# Side-chain swaps in a minibinder modelled against a Phyllobacteriaceae acetyltransferase

The target was an acetyltransferase (ribosomal protein N-acetylase) from Phyllobacteriaceae.

Target sequence: MTDETVLETPRLLLRTWRDTDLDDLVWLHSQVQASRYLSITGQPWTRDEAAGRMRGWAEEYRLHGITKLKLQRREDARFVGRAGFSMFAATGQFELGYAIAPQFWGNGYATEIAAALANFFFDRRIGDHFIAFAHVDNATSLNVLEKIGMRFQHTGPMNGLEAHVYTMRSTDPRKR

Starting minibinder: MSEENKKLLYERIFKSIKKFIPSLSEEEIREAAEEMLELYEKNGGFAYAVDHNGKEHQFYFSEQ

The two are predicted to dock like this:
Amino acid sequence: MTDETVLETPRLLLRTWRDTDLDDLVWLHSQVQASRYLSITGQPWTRDEAAGRMRGWAEEYRLHGITKLKLQRREDARFVGRAGFSMFAATGQFELGYAIAPQFWGNGYATEIAAALANFFFDRRIGDHFIAFAHVDNATSLNVLEKIGMRFQHTGPMNGLEAHVYTMRSTDPRKR
Amino acid sequence: MSEENKKLLYERIFKSIKKFIPSLSEEEIREAAEEMLELYEKNGGFAYAVDHNGKEHQFYFSEQ
């Protein structure tokens, strides 16, 4: 995958993955919050699983012009986490997702990148809506989705846990 | 998927079905969980089970 910046915010860059980013991705997905909420088994990703995800994301980027991408801080290029969209093949819906490294929590970075991604999604006409999930006990994630103006749809099982499903449509108000 | 990860996912599915479709017997839950694991491996991120009233219950799997 060619190294490029896909999206910029005042403090963040969303960039394509390089092979040398694999260690950061493995580390991010070994953290307790990522394992608990983002792993379908509740276990950390192995290195092989992380590499497979990066390859799959490269293909999604080629197909759709967006995927789950590397998040960096503009001022020092530090790895902050990852964010973006993936498609559920079975439903044809895009899903917003993000994971912020724990040392960067409390800075509003998740909200900043999620709002920018929502604008990117609709400005580029990627689709007419997208969804997101947040587990019912993950108050921080619920707050992000509400702050960017997503609408609660329903509660149901996700990764074996109870989660709230949110949606945003192209006609919904959003921060610019 | 490794056999260990399949076992862990199965256990999560089983508990989820029991919670969200409590009308099923344990044998029915076991059968549904086996079918959901197969559907997840086939479809990637989406599975369902049907209760005694014919209602479809949708179960999502995503690594966001």
């Amino acid at each position: 995958m060619t190294d490029e910046t896909v999206l910029e915010t005042p403090r963040l860059l969303l960039r394509t993955w390089r092979d040398t980013d694999l260690d950061d991705l493995v580390w991010l997905h070994s953290q307790v919050q990522a394992s608990r909420y983002l792993s379908i088994t509740g276990q950390p990703w192995t290195r092989d699983e992380a590499a497979g995800r990066m390859r799959g994301w490269a293909e999604e980027y080629r197909l759709h012009g967006i995927t789950k991408l590397k998040l960096q801080r503009r001022e020092d290029a530090r790895f902050v986490g990852r964010a973006g969209f993936s498609m559920f093949a079975a439903t044809g819906q895009f899903e917003l997702g993000y994971a912020i490294a724990p040392q960067f929590w409390g800075n509003g970075y998740a909200t900043e990148i999620a709002a920018a991604l929502a604008n990117f999604f609709f400005d580029r006409r990627i689709g007419d809506h997208f969804i997101a999930f947040a587990h019912v006990d993950n108050a921080t994630s619920l707050n992000v989705l509400e702050k960017i103006g997503m609408r609660f749809q329903h509660t149901g099982p996700m990764n074996g846990l109870e989660a709230h499903v949110y949606t945003m449509r192209s006609t919904d108000p959003r921060k610019r | 998927m490794s056999e260990e990860n399949k076992k862990l996912l199965y256990e999560r599915i089983f508990k989820s079905i029991k919670k969200f479709i409590p009308s099923l017997s344990e044998e029915e839950i076991r059968e549904a969980a086996e079918e959901m694991l197969e559907l997840y491996e086939k479809n990637g991120g989406f599975a369902y089970a049907v209760d005694h009233n014919g209602k479809e219950h949708q179960f999502y799997f995503s690594e966001q």

All structures and binding outcomes described here were predicted, and no affinity measurement supports them.

## p.Arg12Lys/p.Phe46Met/p.Glu63Met

The calculation disfavored this variant relative to the starting design, which remained the reference. In that design, Arg12 of the binder's first helix hydrogen-bonded to the backbone of target Ser39 and Ile40, Phe46 of its first strand lay against target Ala90 and Thr91, and Glu63 of its tail formed a salt bridge with target Arg53. The variant could not be placed reliably, and the loss could not be assigned to one swap.

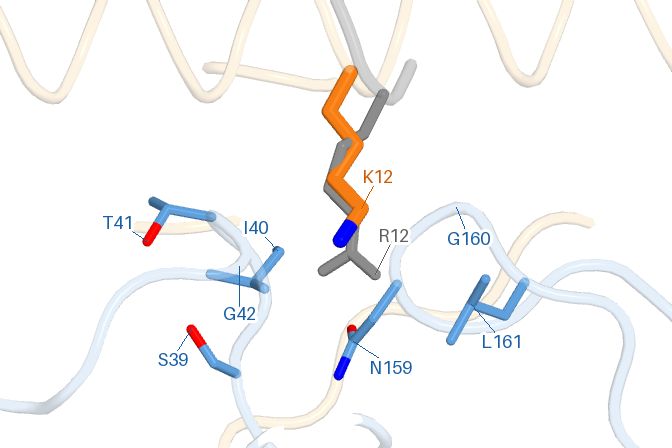
The p.Arg12Lys swap near target Ser39, Ile40 and Thr41, with the old side chain gray, the new one orange and target residues blue. Throughout, dashed lines are the polar contacts of just the one model drawn; the description keeps to bonds found in a majority of the models.

## p.Phe46Met

With p.Phe46Met alone, predicted binding was essentially unchanged, and the reference was kept. Methionine retained the contact with target Ala90 but not Thr91, while the binder's tail adjusted its contacts. An aromatic ring therefore seemed dispensable here.

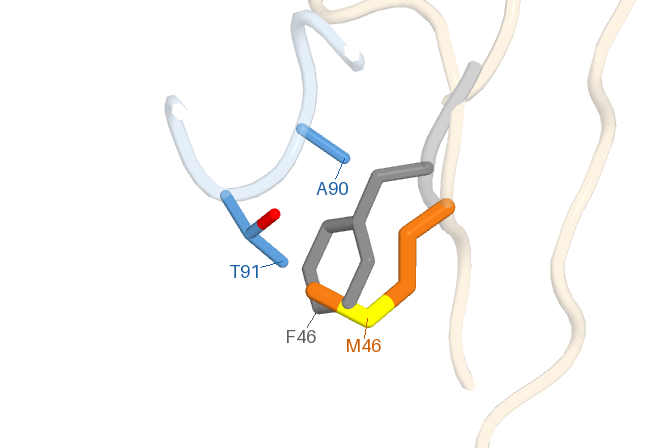
The p.Phe46Met swap beside target Ala90 and Thr91.

## p.Arg12Thr/p.Phe46Tyr/p.Phe59Ile

Computed binding went down sharply, and the variant was discarded. Threonine lacked the reach of binder Arg12, tyrosine added a hydroxyl at position 46, and isoleucine replaced a second-strand ring that had rested on target Pro157. No dependable pose emerged to distinguish their effects.

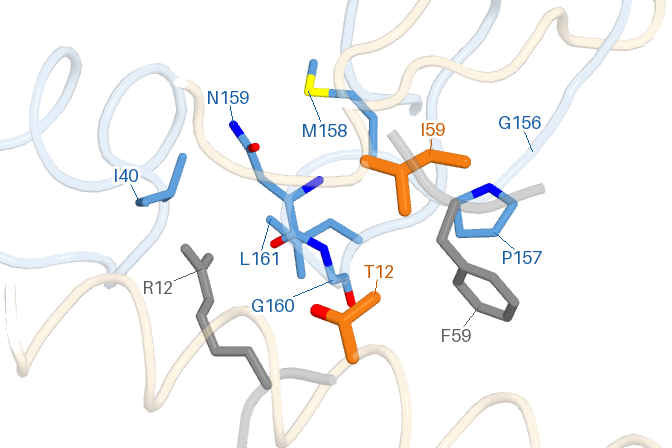
The p.Arg12Thr and p.Phe59Ile swaps laid onto the earlier pose, with target Ile40 and Gly156 to Leu161.

## p.Phe59Tyr

This swap came out far behind in the prediction and was not retained. It added only a hydroxyl to the ring that had lain on target Pro157, yet the binding pose became uncertain. The site may have lacked room or a polar partner for that group, although the contacts could not establish this.

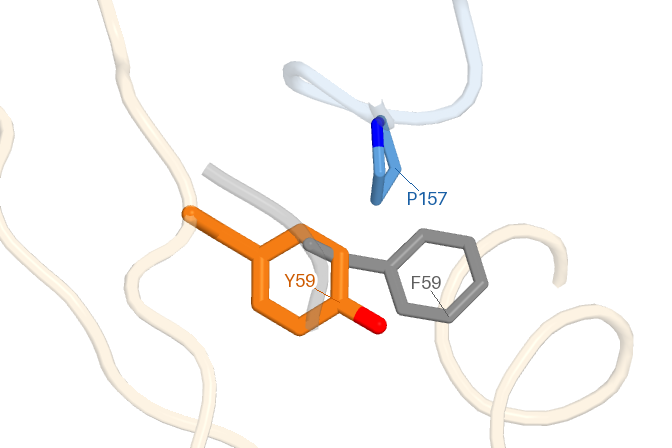
The p.Phe59Tyr swap next to target Pro157.

## p.Phe20Ile/p.Phe59Arg/p.Phe61Thr

Predicted binding was greatly reduced, leaving the reference in place. Binder Phe20, in the first helix, had packed against target Pro157 and Glu162, and Phe59 had shared that proline. Binder Phe61 had only grazed target Ile40, Phe88 and Asn159. Removing these rings together may have disturbed the binder's fold as well as its interface, but no reliable pose was available to check.

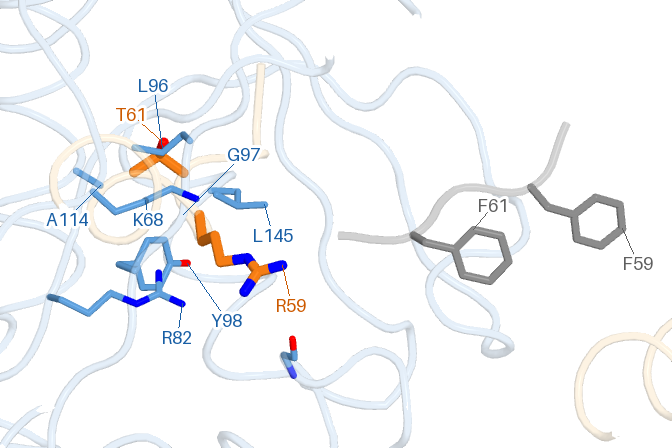
The p.Phe61Thr and p.Phe59Arg swaps laid onto the earlier pose, with target residues including Leu38, Lys68, Arg82 and Tyr98.

## p.Ser16Lys

The swap was computed to be highly unfavorable and was dropped. Serine, in the binder's first helix, had made only glancing contact with target Pro157 and Gly160. The lysine variant had no trustworthy pose, perhaps because a long, charged side chain could not fit where a small one had.

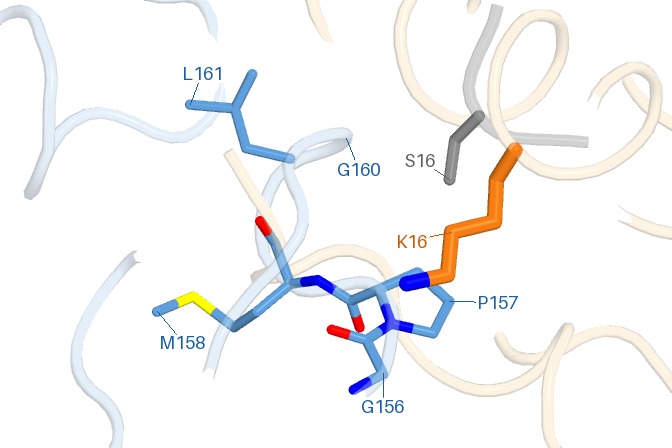
The p.Ser16Lys swap laid onto the earlier pose, near target Pro157, Gly160 and Leu161.

## p.Asp51Glu

Computed binding went up substantially, and this variant became the reference. Neither residue at this first-strand position touched the target consistently. Elsewhere, binder Phe61 settled against target Ile40, and binder Tyr60 exchanged target Phe133 for Ala90 and Thr91. Binder Leu9 lost target Ile40, and binder Arg12 lost its bond to target Ser39. These shifts did not explain so large a gain, which may have arisen indirectly through the binder's own structure.

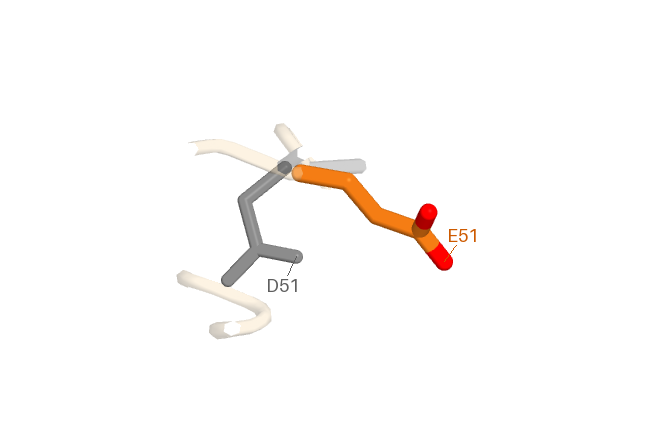
The p.Asp51Glu swap, with no target residue close enough to be drawn.

## p.Asn43Glu/p.Phe61Trp/p.Gln64Gly

This variant came out ahead in the prediction and became the reference, carrying Glu51 forward with all three swaps. Glu43, in the binder's second helix, brushed target Ala89, whereas asparagine had made no lasting contact. Trp61 presented a larger ring to the same target residues as phenylalanine: Ile40, Asn159 and Gly160. Glycine gave up the glutamine's contacts with target Arg53, Glu95 and Phe133, and its backbone bonded to target Lys68 and Arg82.

The pose also shifted. Binder Leu9 regained target Ile40, and binder Ala47 and Tyr60 met target Phe88, with Tyr60 leaving target Ala90 and Thr91. No individual swap could be credited.

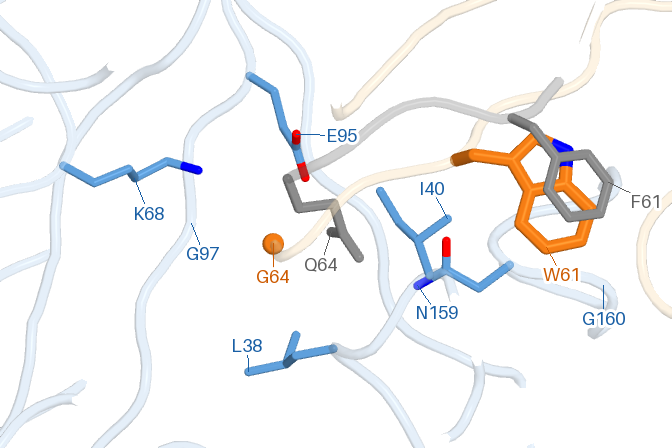
The p.Gln64Gly and p.Phe61Trp swaps among target Ile40, Lys68, Glu95, Asn159 and Gly160.

## p.Gly45Ser

Predicted binding was reduced, so glycine stayed. This binder loop residue had lightly touched target Ile40, and serine instead hydrogen-bonded to the backbone of target Ala89. Although other contacts also formed, binder Arg12 lost its bond to target Ile40, binder Ala47 left target Phe88, and binder Tyr60 left target Ile131. The new bond may have come at the expense of a better overall fit.

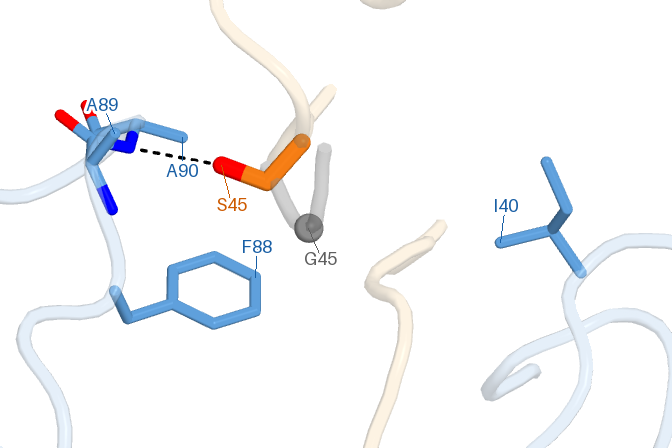
The p.Gly45Ser swap near target Ile40, Phe88 and Ala89.

## p.Glu63Met

The calculation disfavored this swap, and the reference stood. Methionine preserved the packing against target Ile40, Trp45 and Arg53 and the backbone bond to target Arg82, but could not form the salt bridge with Arg53. With so much else conserved, the missing negative charge was the likeliest cause.

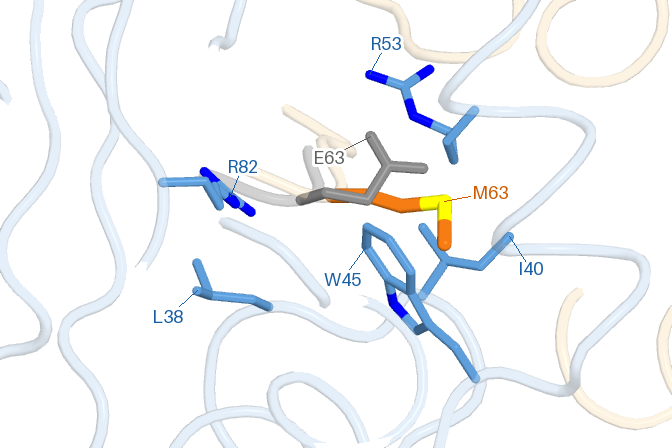
The p.Glu63Met swap among target Ile40, Trp45, Arg53 and Arg82.

## p.Gln58Arg

Computed binding went down, and the swap was set aside. Glutamine, in the binder's second strand, had skimmed target Thr91 and Pro157, and arginine was similarly loose against target His154, Gly156 and Pro157. Binder Tyr60 traded target Ile131 for Val165 and a hydrogen bond to His154. The same trade had accompanied p.Gly45Ser, suggesting a less suitable seat for the ring.

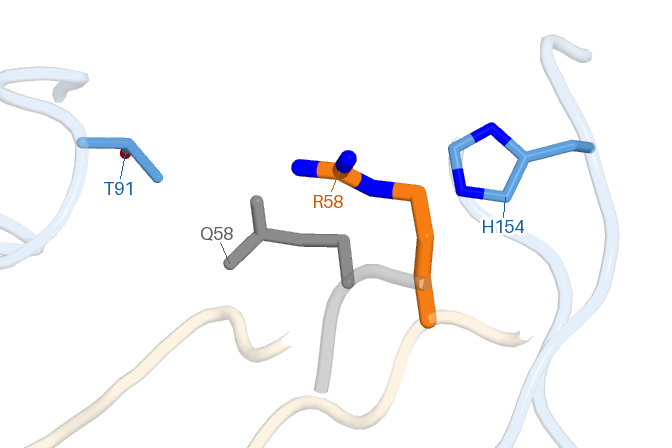
The p.Gln58Arg swap near target Thr91 and His154.

## p.Val50Ile/p.Glu56Lys/p.Gln58Arg

This combination also fell behind the reference in the prediction and was not kept. Binder strand positions 50 and 56 had no stable target contact before or after. Arg58 now packed against target His154, but binder Tyr60 again left target Ile131, and the Arg12 and Ala47 contacts lost with p.Gly45Ser disappeared here too. The added swaps did not rescue Arg58.

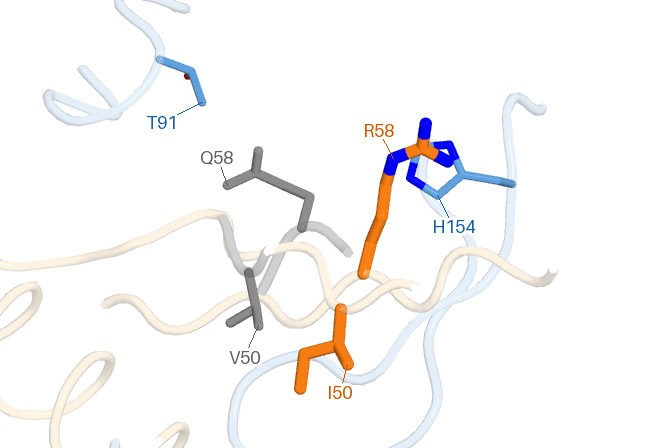
The p.Gln58Arg and p.Val50Ile swaps, with target Thr91 and His154.

## p.Arg12Met/p.Glu63Trp/p.Gly64Tyr

The variant was computed to be strongly unfavorable and was rejected. Met12 still touched target Thr41 but lacked the arginine's bonds to the backbone of target Ile40 and Asn159. Trp63 packed more broadly but forfeited the salt bridge with target Arg53. Tyr64 reached target Tyr37, Leu38, Glu95, Phe133 and Met158 while losing the bond to target Lys68. Binder Ser62 also lost its bond to target Glu95. Added nonpolar bulk apparently could not replace these polar interactions.

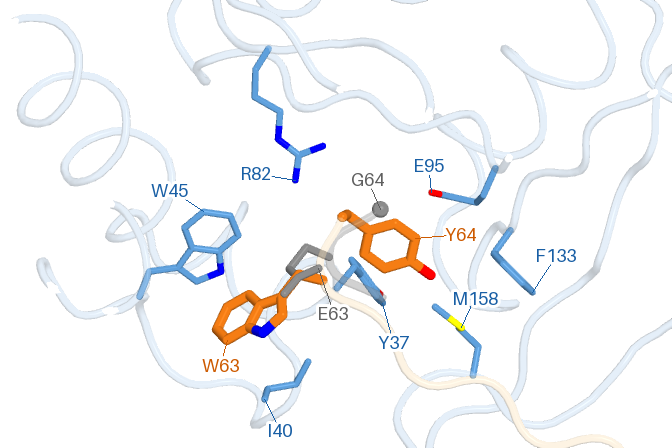
The p.Gly64Tyr and p.Glu63Trp swaps among target Tyr37, Trp45, Arg82, Glu95 and Phe133.

## p.Tyr60Leu

Predicted binding was markedly reduced, and tyrosine was retained. Leucine kept the strand's backbone pairing with target Pro157 and Asn159 and still touched target Phe88 and Met158, but no longer reached Ile131 or Phe133. The binder's tail also lost contacts with target Trp45, Arg82 and Glu95. The larger ring probably both filled this hydrophobic patch and positioned the residues that followed.

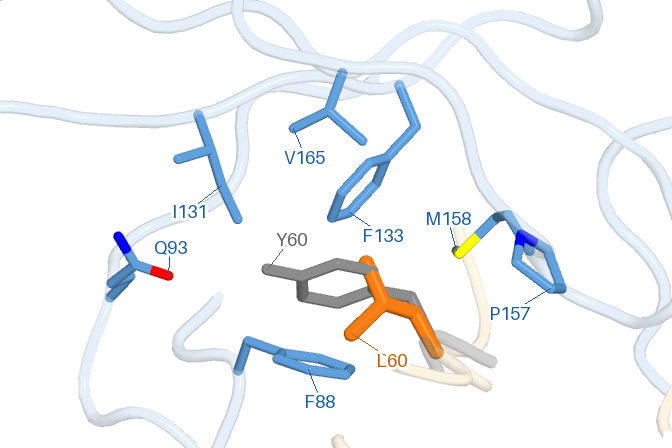
The p.Tyr60Leu swap against target Phe88, Ile131, Phe133 and Met158.

## p.Glu4Lys

The calculation showed no appreciable preference, so the reference was unchanged. Neither residue, early in the binder's first helix, engaged the target steadily, consistent with its tolerance of a reversed charge.

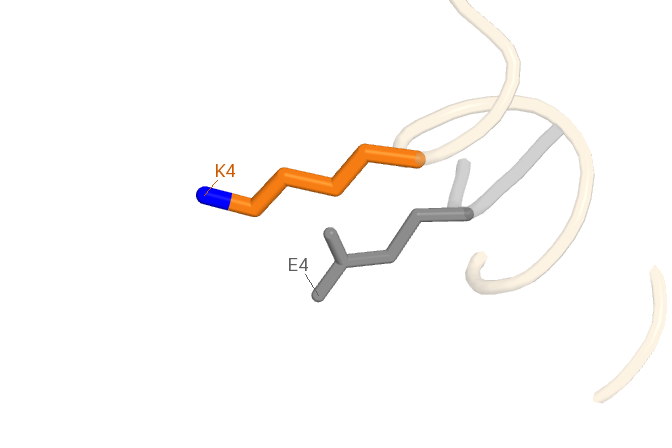
The p.Glu4Lys swap, with no target residue near enough to be drawn.

## p.Arg12Gln

This swap was disfavored by the calculation and was not adopted. Arginine had bonded to the backbone of target Ile40 and Asn159 and packed against target Thr41 and Gly42, whereas glutamine merely brushed Thr41. Binder Glu63 also moved from target Ile40 toward Trp57 and Lys68. Arginine's length and hydrogen-bond donors seemed necessary to span the two target loops.

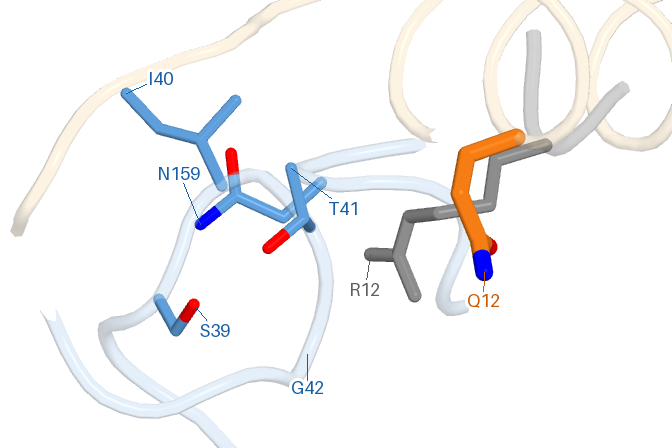
The p.Arg12Gln swap near target Ile40, Thr41, Gly42 and Asn159.

## p.Gly64Asp

Computed binding went down, and glycine remained. Aspartate kept the backbone bonds to target Lys68 and Arg82, and added a salt bridge with target Arg53 and hydrogen bonds to target Trp57 and Ser86. However, it lay near the like-charged target Glu60, and binder Ser62 lost its bond to target Glu95. These costs may have outweighed the gains.

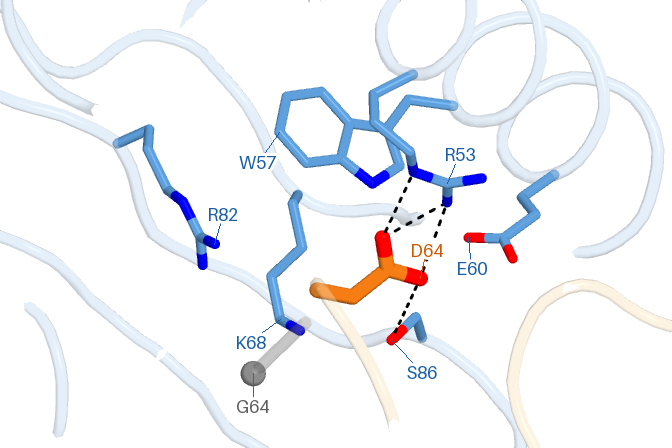
The p.Gly64Asp swap, with the old binder laid onto the new pose, among target Arg53, Trp57, Glu60 and Ser86.

## p.Gly44Phe/p.Ser62Arg/p.Glu63Met

The variant came out behind in the prediction, and the reference held. Phe44 packed against target Gly52 and Arg53, where the binder's loop glycine had made only slight contact. Arg62 replaced the serine's hydrogen bond to target Glu95 with a salt bridge, but brought positive charge close to target Arg53 and Lys68. Met63 again lacked the salt bridge to target Arg53. Since that swap had been unfavorable alone, the other two could not be judged separately.

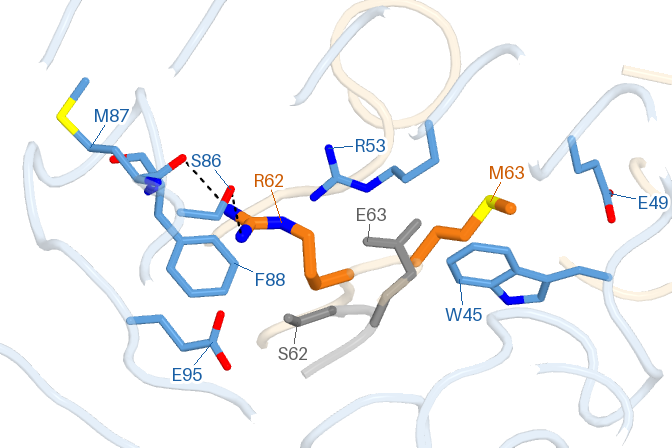
The p.Ser62Arg and p.Glu63Met swaps among target Trp45, Arg53, Ser86, Phe88 and Glu95.

## The resulting design and the target's preferences

The best design carried p.Asn43Glu/p.Asp51Glu/p.Phe61Trp/p.Gln64Gly. Its predicted binding was greatly improved over the start, and its interface was modelled with confidence.

Final sequence: MSEENKKLLYERIFKSIKKFIPSLSEEEIREAAEEMLELYEKEGGFAYAVEHNGKEHQFYWSEG

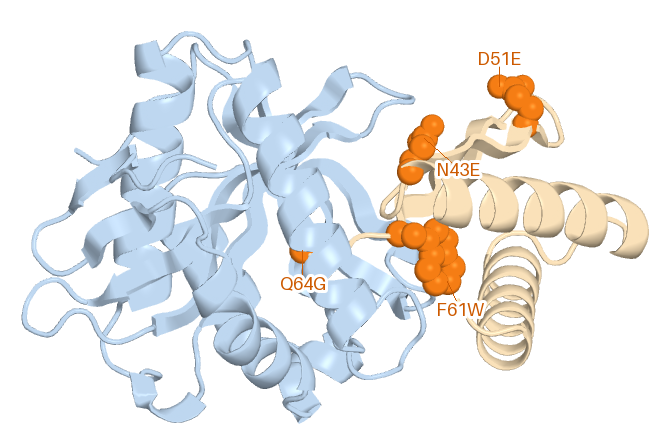
The final complex, with the target pale blue, the binder pale orange and the side chains that differ from the start as orange spheres.

The predictions favored a binder strand paired with the backbone of target Pro157 and Asn159 and lined with aromatic residues. Binder Phe59 covered target Pro157 alongside binder Phe20, and binder Tyr60 filled the patch formed by target Phe88, Ile131, Phe133 and Met158. Binder Trp61 met target Ile40, as did binder Leu9 and Tyr40. In the first helix, Arg12 was preferred, linking the backbone of target Ile40 and Asn159.

The tail was best served by a small hydrogen-bonding residue at 62 for target Glu95, an acid at 63 for target Arg53, and a terminal glycine whose backbone met target Lys68 and Arg82. Glu51 was favored for reasons the contacts did not reveal, and Glu43, Trp61 and Gly64 were supported as a group.

The calculations argued against lysine at binder position 16, serine at 45, arginine at 58, a hydroxyl on the ring at 59, leucine at 60 and aspartate at 64. Above all, they favored preserving the aromatic strand and the polar anchors at 12 and 63, since new contacts did not make up for disturbing them.